# Nanobody substitutions against a ketopantoate reductase C-terminal domain-containing protein

The target is a ketopantoate reductase C-terminal domain-containing protein from Actinomycetota.

Target sequence, possibly a single domain: MDSAGFGGIDSMREEQLRLMNEEINEVIRRRGDRGAAELVPGVEAVMRRYGVPEPATEGLIQWIDKAIASAETTGAG

Starting nanobody, numbered sequentially along the chain: QVQLQESGGGLVQAGGSLRLSCAVSGIDSDQAEIYWYRQAPGKQRELVAIIIFGNIAIYADSAKGRFTISRDNTKNTVYLQMDNLKPEDTAVYYCNAYYDRVDYWGQGTQVTVSS

All structures and outcomes described here are computed predictions, and none has been measured in an experiment.

## The target helix from L17 to E22

Variant 1 makes the binder substitutions Q31D and E33N in CDR1 and Y98M in CDR3, and predicted binding is greatly reduced. In the starting design, which is the first reference, binder Q31 rests against target W63 and K66, and binder E33 against target L17 and N21. Binder Y98 lies along target R18 and N21 and hydrogen-bonds to target E22, using a hydroxyl that methionine lacks. The variant has no reliable pose, so its new contacts are unknown.

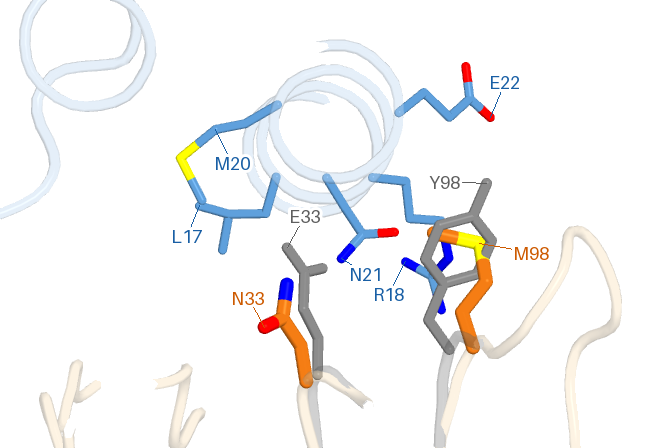
Y98M and E33N laid onto the reference pose, with old side chains in gray, new ones in orange, and target L17, R18, N21 and E22 in blue. Here and below, any dashes link polar atoms that lie close in one sampled model; the text follows the consensus of the predictions, so the two can differ.

Variant 2 pairs E33D with I50L in CDR2 and reduces predicted binding. Both original side chains touch target L17. The substitutions preserve charge and hydrophobicity, which suggests that length or branching matters here, but the modelled complex is too uncertain to show how.

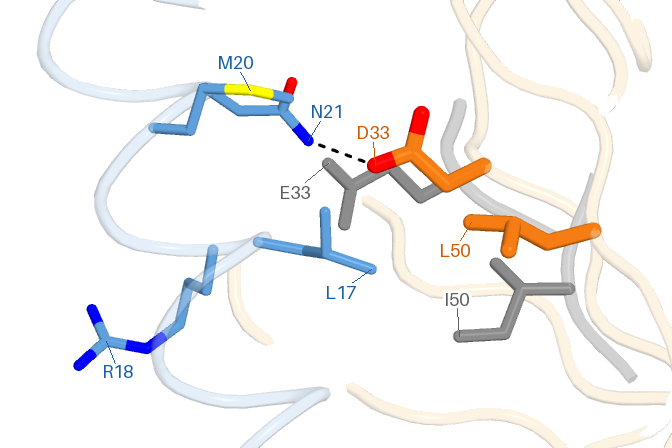
E33D and I50L beside target L17, R18, M20 and N21.

With Y98L and Y99P in CDR3, variant 3 has reduced predicted binding. Leucine cannot make the hydrogen bond from binder Y98 to target E22. Binder Y99 only grazes target S70, though proline could also alter the loop by restricting its backbone. No dependable pose separates these possibilities.

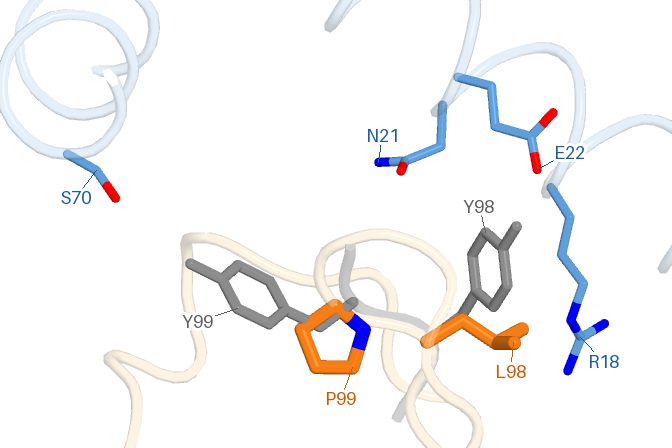
Y98L and Y99P laid onto the reference pose, with target R18, N21, E22 and S70.

Variant 4 combines G54D in CDR2 with Y98L, and predicted binding is sharply reduced. Binder G54 has only a glancing contact with target P55. Aspartate adds charge and removes backbone freedom there, which may compound the loss of the tyrosine, although the variant cannot be placed with confidence.

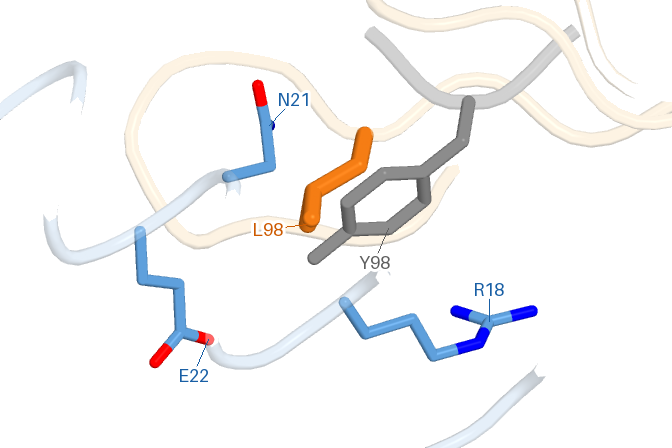
Y98L beside target R18, N21 and E22.

The CDR3 substitutions Y98N and D103T reduce predicted binding in variant 5. In the reference, target R18 is held by both the ring of binder Y98 and a salt bridge from binder D103. Two small neutral side chains plausibly hold it less well, but the new contacts are unresolved.

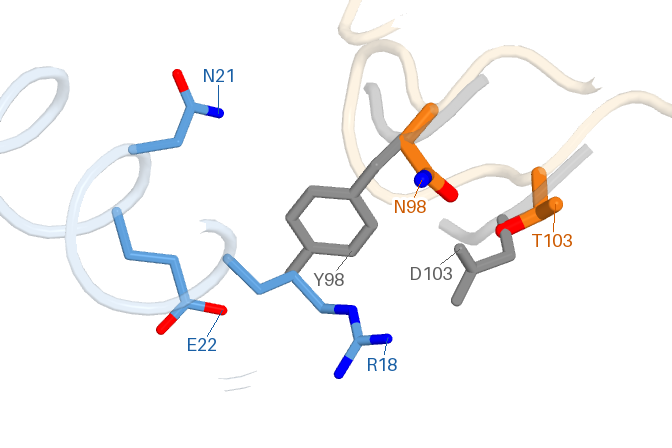
Y98N and D103T near target R18, N21 and E22.

## The target loop at V52 and the helix at W63

Variant 6 introduces G54H and I56Y in CDR2, and predicted binding is improved. Binder I56 lies against target P53, E54 and P55, whereas the tyrosine covers target V52 and P53. Binder H54 only brushes target G59. The pose shifts, so that binder I52 reaches target V52 and binder F53 trades target L60 for M20. A broad aromatic ring may suit this nonpolar loop, though neither substitution is tested alone. Both carry forward into the new reference.

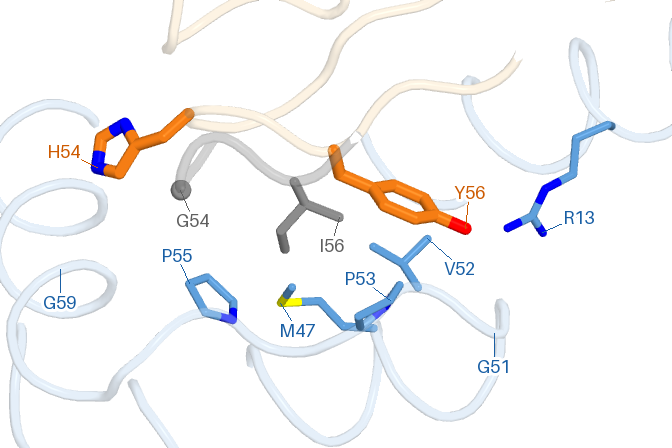
I56Y and G54H with target V52, P53, P55 and G59 among the residues shown.

In variant 7, D30E in CDR1 and Y99W in CDR3 reduce predicted binding. Binder E30 keeps the backbone hydrogen bond to target W63 and the salt bridge to target K66, but loses its packing against W63. Binder position 99 stays peripheral. Binder Q31, I52 and Y98 also lose packing against target W63, V52 and E22, respectively, so the larger side chains may loosen the overall fit.

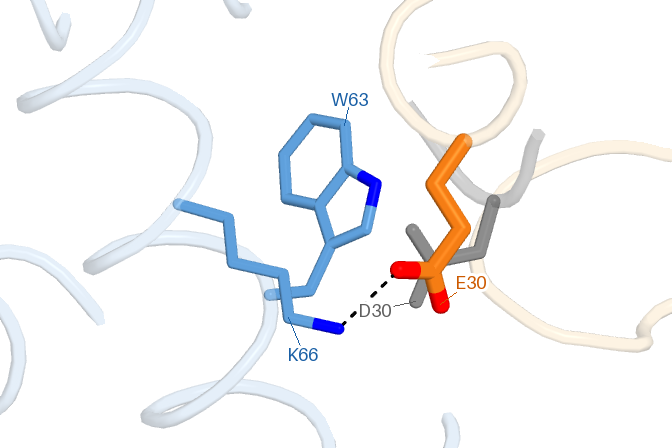
D30E beside target W63 and K66.

Variant 8 carries Q31L in CDR1 and I58Y in CDR2, which together improve predicted binding. Leucine gives up a hydrogen bond to the backbone of target A67 but still sits against target W63, K66 and A67, whose ring and aliphatic carbons plausibly favor a nonpolar neighbor. Binder I58 scarcely reaches target L17, while the tyrosine presses against it and hydrogen-bonds to target R13. New hydrogen bonds also join binder Y56 to the backbone of target P53, and the backbone of binder D100 to target N21, although binder D30 loses packing against target W63. This variant becomes the reference.

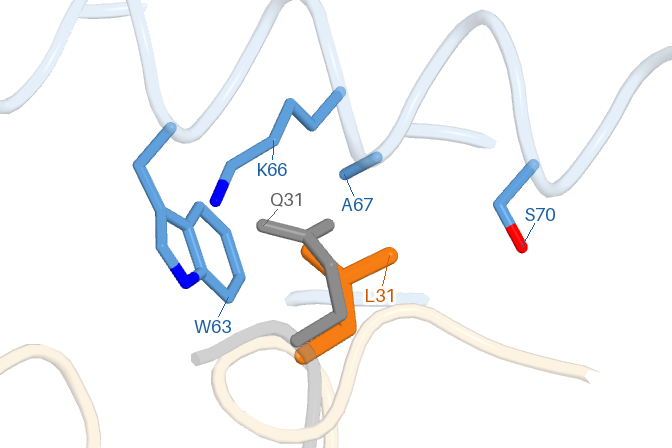
Q31L beside target W63, K66, A67 and S70.

## Charged contacts and the edges of the interface

Variant 9 brings together Y56R, Y98W and R101D, and predicted binding is greatly reduced. Binder R56 still touches target P53 but loses target V52 and the backbone hydrogen bond. Binder W98 stays against target R18 and N21 but no longer engages target E22. At binder position 101, a salt bridge with that glutamate becomes a close approach of two negative charges, and the pose shifts. Repulsion is a likely contributor, alongside the lost tyrosine contacts.

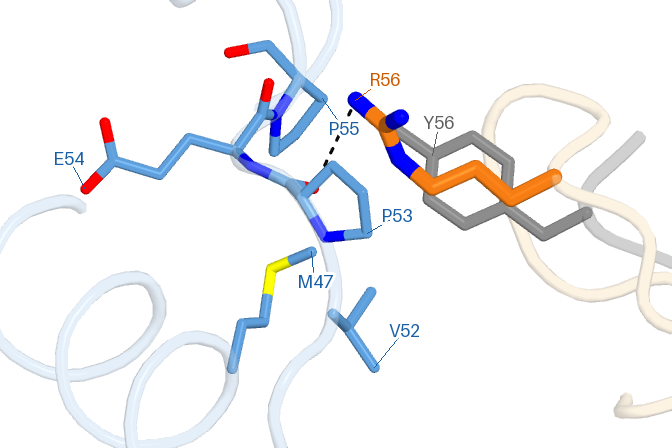
Y56R near target M47, V52, P53, E54 and P55.

I27T and D28E, both in CDR1, leave variant 10 with strongly reduced predicted binding. The original residues only skim target S70 and K66, respectively, and neither replacement holds a stable contact. The pose moves, and hydrogen bonds from binder E33 and D100 to target R18 and N21 disappear. The local contacts do not explain so large an effect.

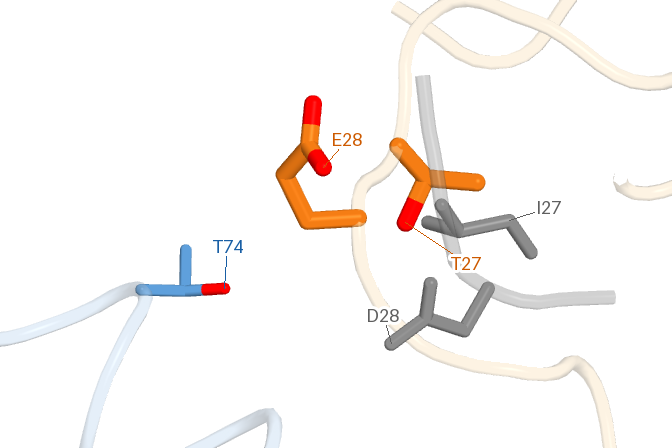
D28E and I27T with target T74, the reference binder laid onto the variant's pose.

For variant 11, with Y56F, Y58R and Y98L, predicted binding is greatly reduced. The replaced tyrosines hydrogen-bond to the backbone of target P53, to target R13 and to target E22, respectively. Their hydroxyls are all removed, and the new arginine could repel target R13. Without a trustworthy pose, this explanation remains an inference.

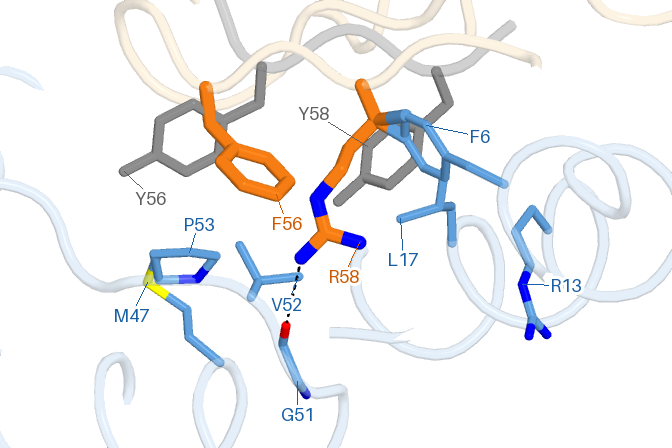
Y58R and Y56F with target residues including R13, L17, V52 and P53.

Variant 12 contains E33P, Y98N and Y99L, and its predicted binding is much reduced. In a shifted pose, binder P33 retains target N21 but loses target L17 and a hydrogen bond to the backbone of target R18. Binder N98 touches only target R18, and binder L99 cannot keep the tyrosine's hydrogen bond to target S70. Thinner coverage of the target helix around N21 and E22 may account for part of the loss.

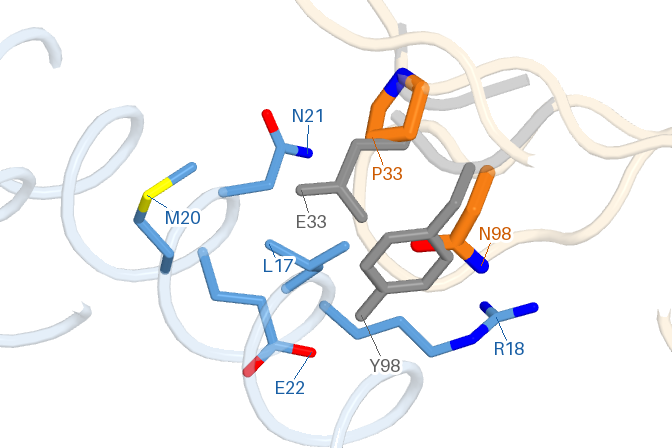
Y98N and E33P beside target L17, R18, N21 and E22.

## Where CDR1 and CDR2 meet the target helices

Variant 13 makes Y35F in CDR1 and F53W in CDR2, leaving predicted binding essentially unchanged. Binder F35 meets target E14 and R18 as the tyrosine does, so that hydroxyl appears dispensable. Binder W53 keeps target W63 but exchanges target M20, I24 and M47 for P55 and L60. Packing gained and hydrogen bonds lost elsewhere may roughly cancel. Variant 8 remains the reference.

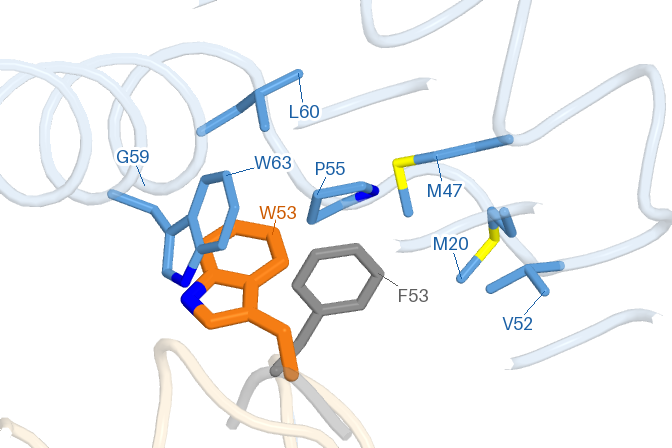
F53W among target residues including M20, M47, P55, L60 and W63.

With D30V and Y58I in variant 14, predicted binding is about the same. Binder V30 loses the salt bridge to target K66, but keeps the backbone hydrogen bond to target W63 and adds packing against it. Binder I58 gives up the hydrogen bond to target R13 and lies against target I9 and L17. Nonpolar contact may be compensating for the lost polar interactions. The reference is retained.

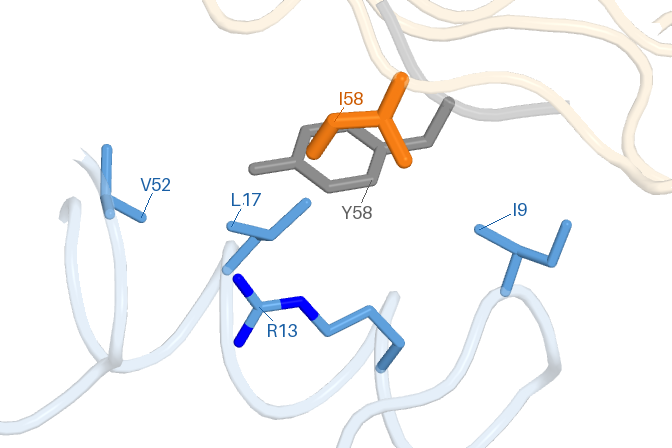
Y58I near target I9, R13, L17 and V52.

In variant 15, E33R, Y56F and Y58F greatly reduce predicted binding. The phenylalanines keep the rings but cannot hydrogen-bond to the backbone of target P53 or to target R13. Arginine at binder position 33 would put a long, positive side chain near target R18. Either change could matter, and no reliable pose emerges to distinguish them.

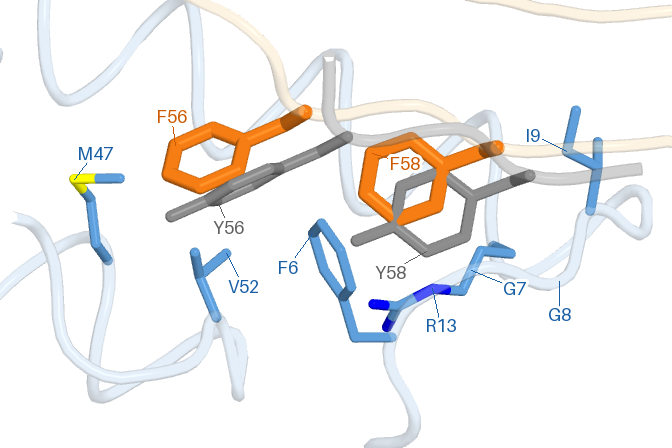
Y58F and Y56F with target residues including I9, R13, M47 and V52.

Variant 16 combines L31Y, Y58Q and the CDR3 substitution N96E, and predicted binding is sharply reduced. Tyrosine may be too bulky where binder L31 meets target W63, K66 and A67, while glutamine offers target L17 less nonpolar surface than binder Y58. Binder N96 makes only slight contact with target R18, and the pose is too uncertain to tell whether glutamate pairs with that arginine.

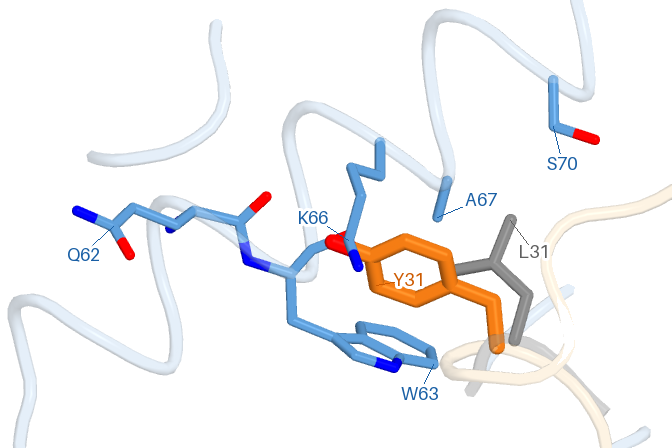
L31Y laid onto the reference pose, with target Q62, W63, K66, A67 and S70.

Variant 17 carries E33V, Y35H and Y58I, and predicted binding is improved. Binder V33 keeps target N21 but loses target L17 and the backbone hydrogen bond to target R18. Binder H35 stays against target E14 and replaces packing on target R18 with a hydrogen bond. Binder I58 rests against target R13 and L17 without the tyrosine's hydrogen bond.

As the pose shifts, binder H54 takes over from Y56 in bonding to the backbone of target P53, binder F53 moves from target M20 to L60, and binder D28 settles against target K66. Binder Y98 loses contact with target N21. The smaller side chains may let the nanobody seat better, though no single substitution can be credited. All three are kept.

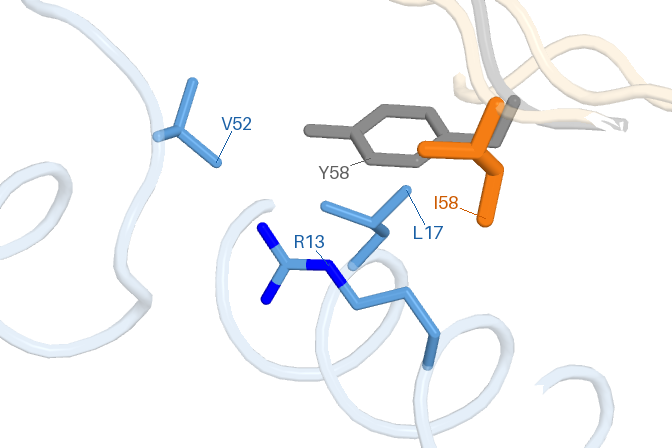
Y58I beside target R13, L17 and V52.

## The whole interface

Variant 17 is the best design overall, with a confidently modelled interface and greatly improved predicted binding relative to the start. It carries Q31L, E33V, Y35H, G54H and I56Y, with position 58 back at isoleucine.

Final nanobody: QVQLQESGGGLVQAGGSLRLSCAVSGIDSDLAVIHWYRQAPGKQRELVAIIIFHNYAIYADSAKGRFTISRDNTKNTVYLQMDNLKPEDTAVYYCNAYYDRVDYWGQGTQVTVSS

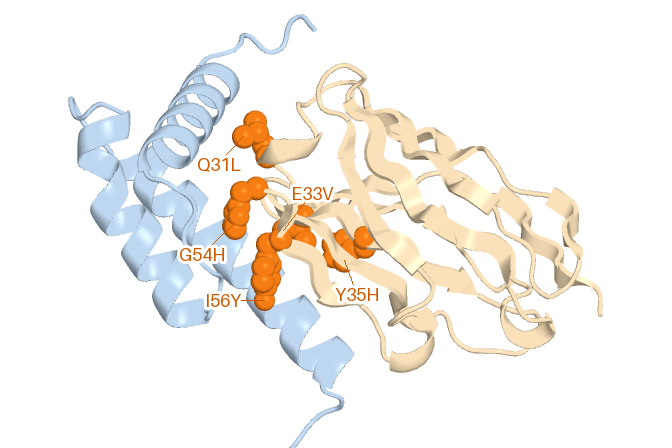
The final complex, with the target in pale blue, the binder in pale orange, and side chains that differ from the start as orange spheres.

Along the target helix bearing E14, R18 and E22, the predictions favor hydrogen bonds and complementary charge. Binder H35 and framework Y37 engage target E14 and R18, binder Y98 bonds to target E22, and binder D103 and D100 form salt bridges with target R18 and R29, respectively. Nearby, the best design has a small nonpolar valine at binder position 33.

Around target W63, the predictions favor leucine at binder position 31 and an aromatic ring at 53. Binder D28 and D30 pair with target K66, although the D30 charge appears replaceable. At the target's V52 to P55 loop, they favor binder H54 and Y56, rings that can both pack and hydrogen-bond. Binder position 58, over target L17, accommodates isoleucine or tyrosine.

Because substitutions always come in groups, the warnings about individual positions are tentative. Predicted binding is reduced in every variant that replaces binder Y98 or Y56, and in those with asparagine, aspartate, proline or arginine at binder position 33. The predictions also argue against placing an acid beside target E22, and against assuming that lightly contacting residues such as binder I27 and D28 are free to change.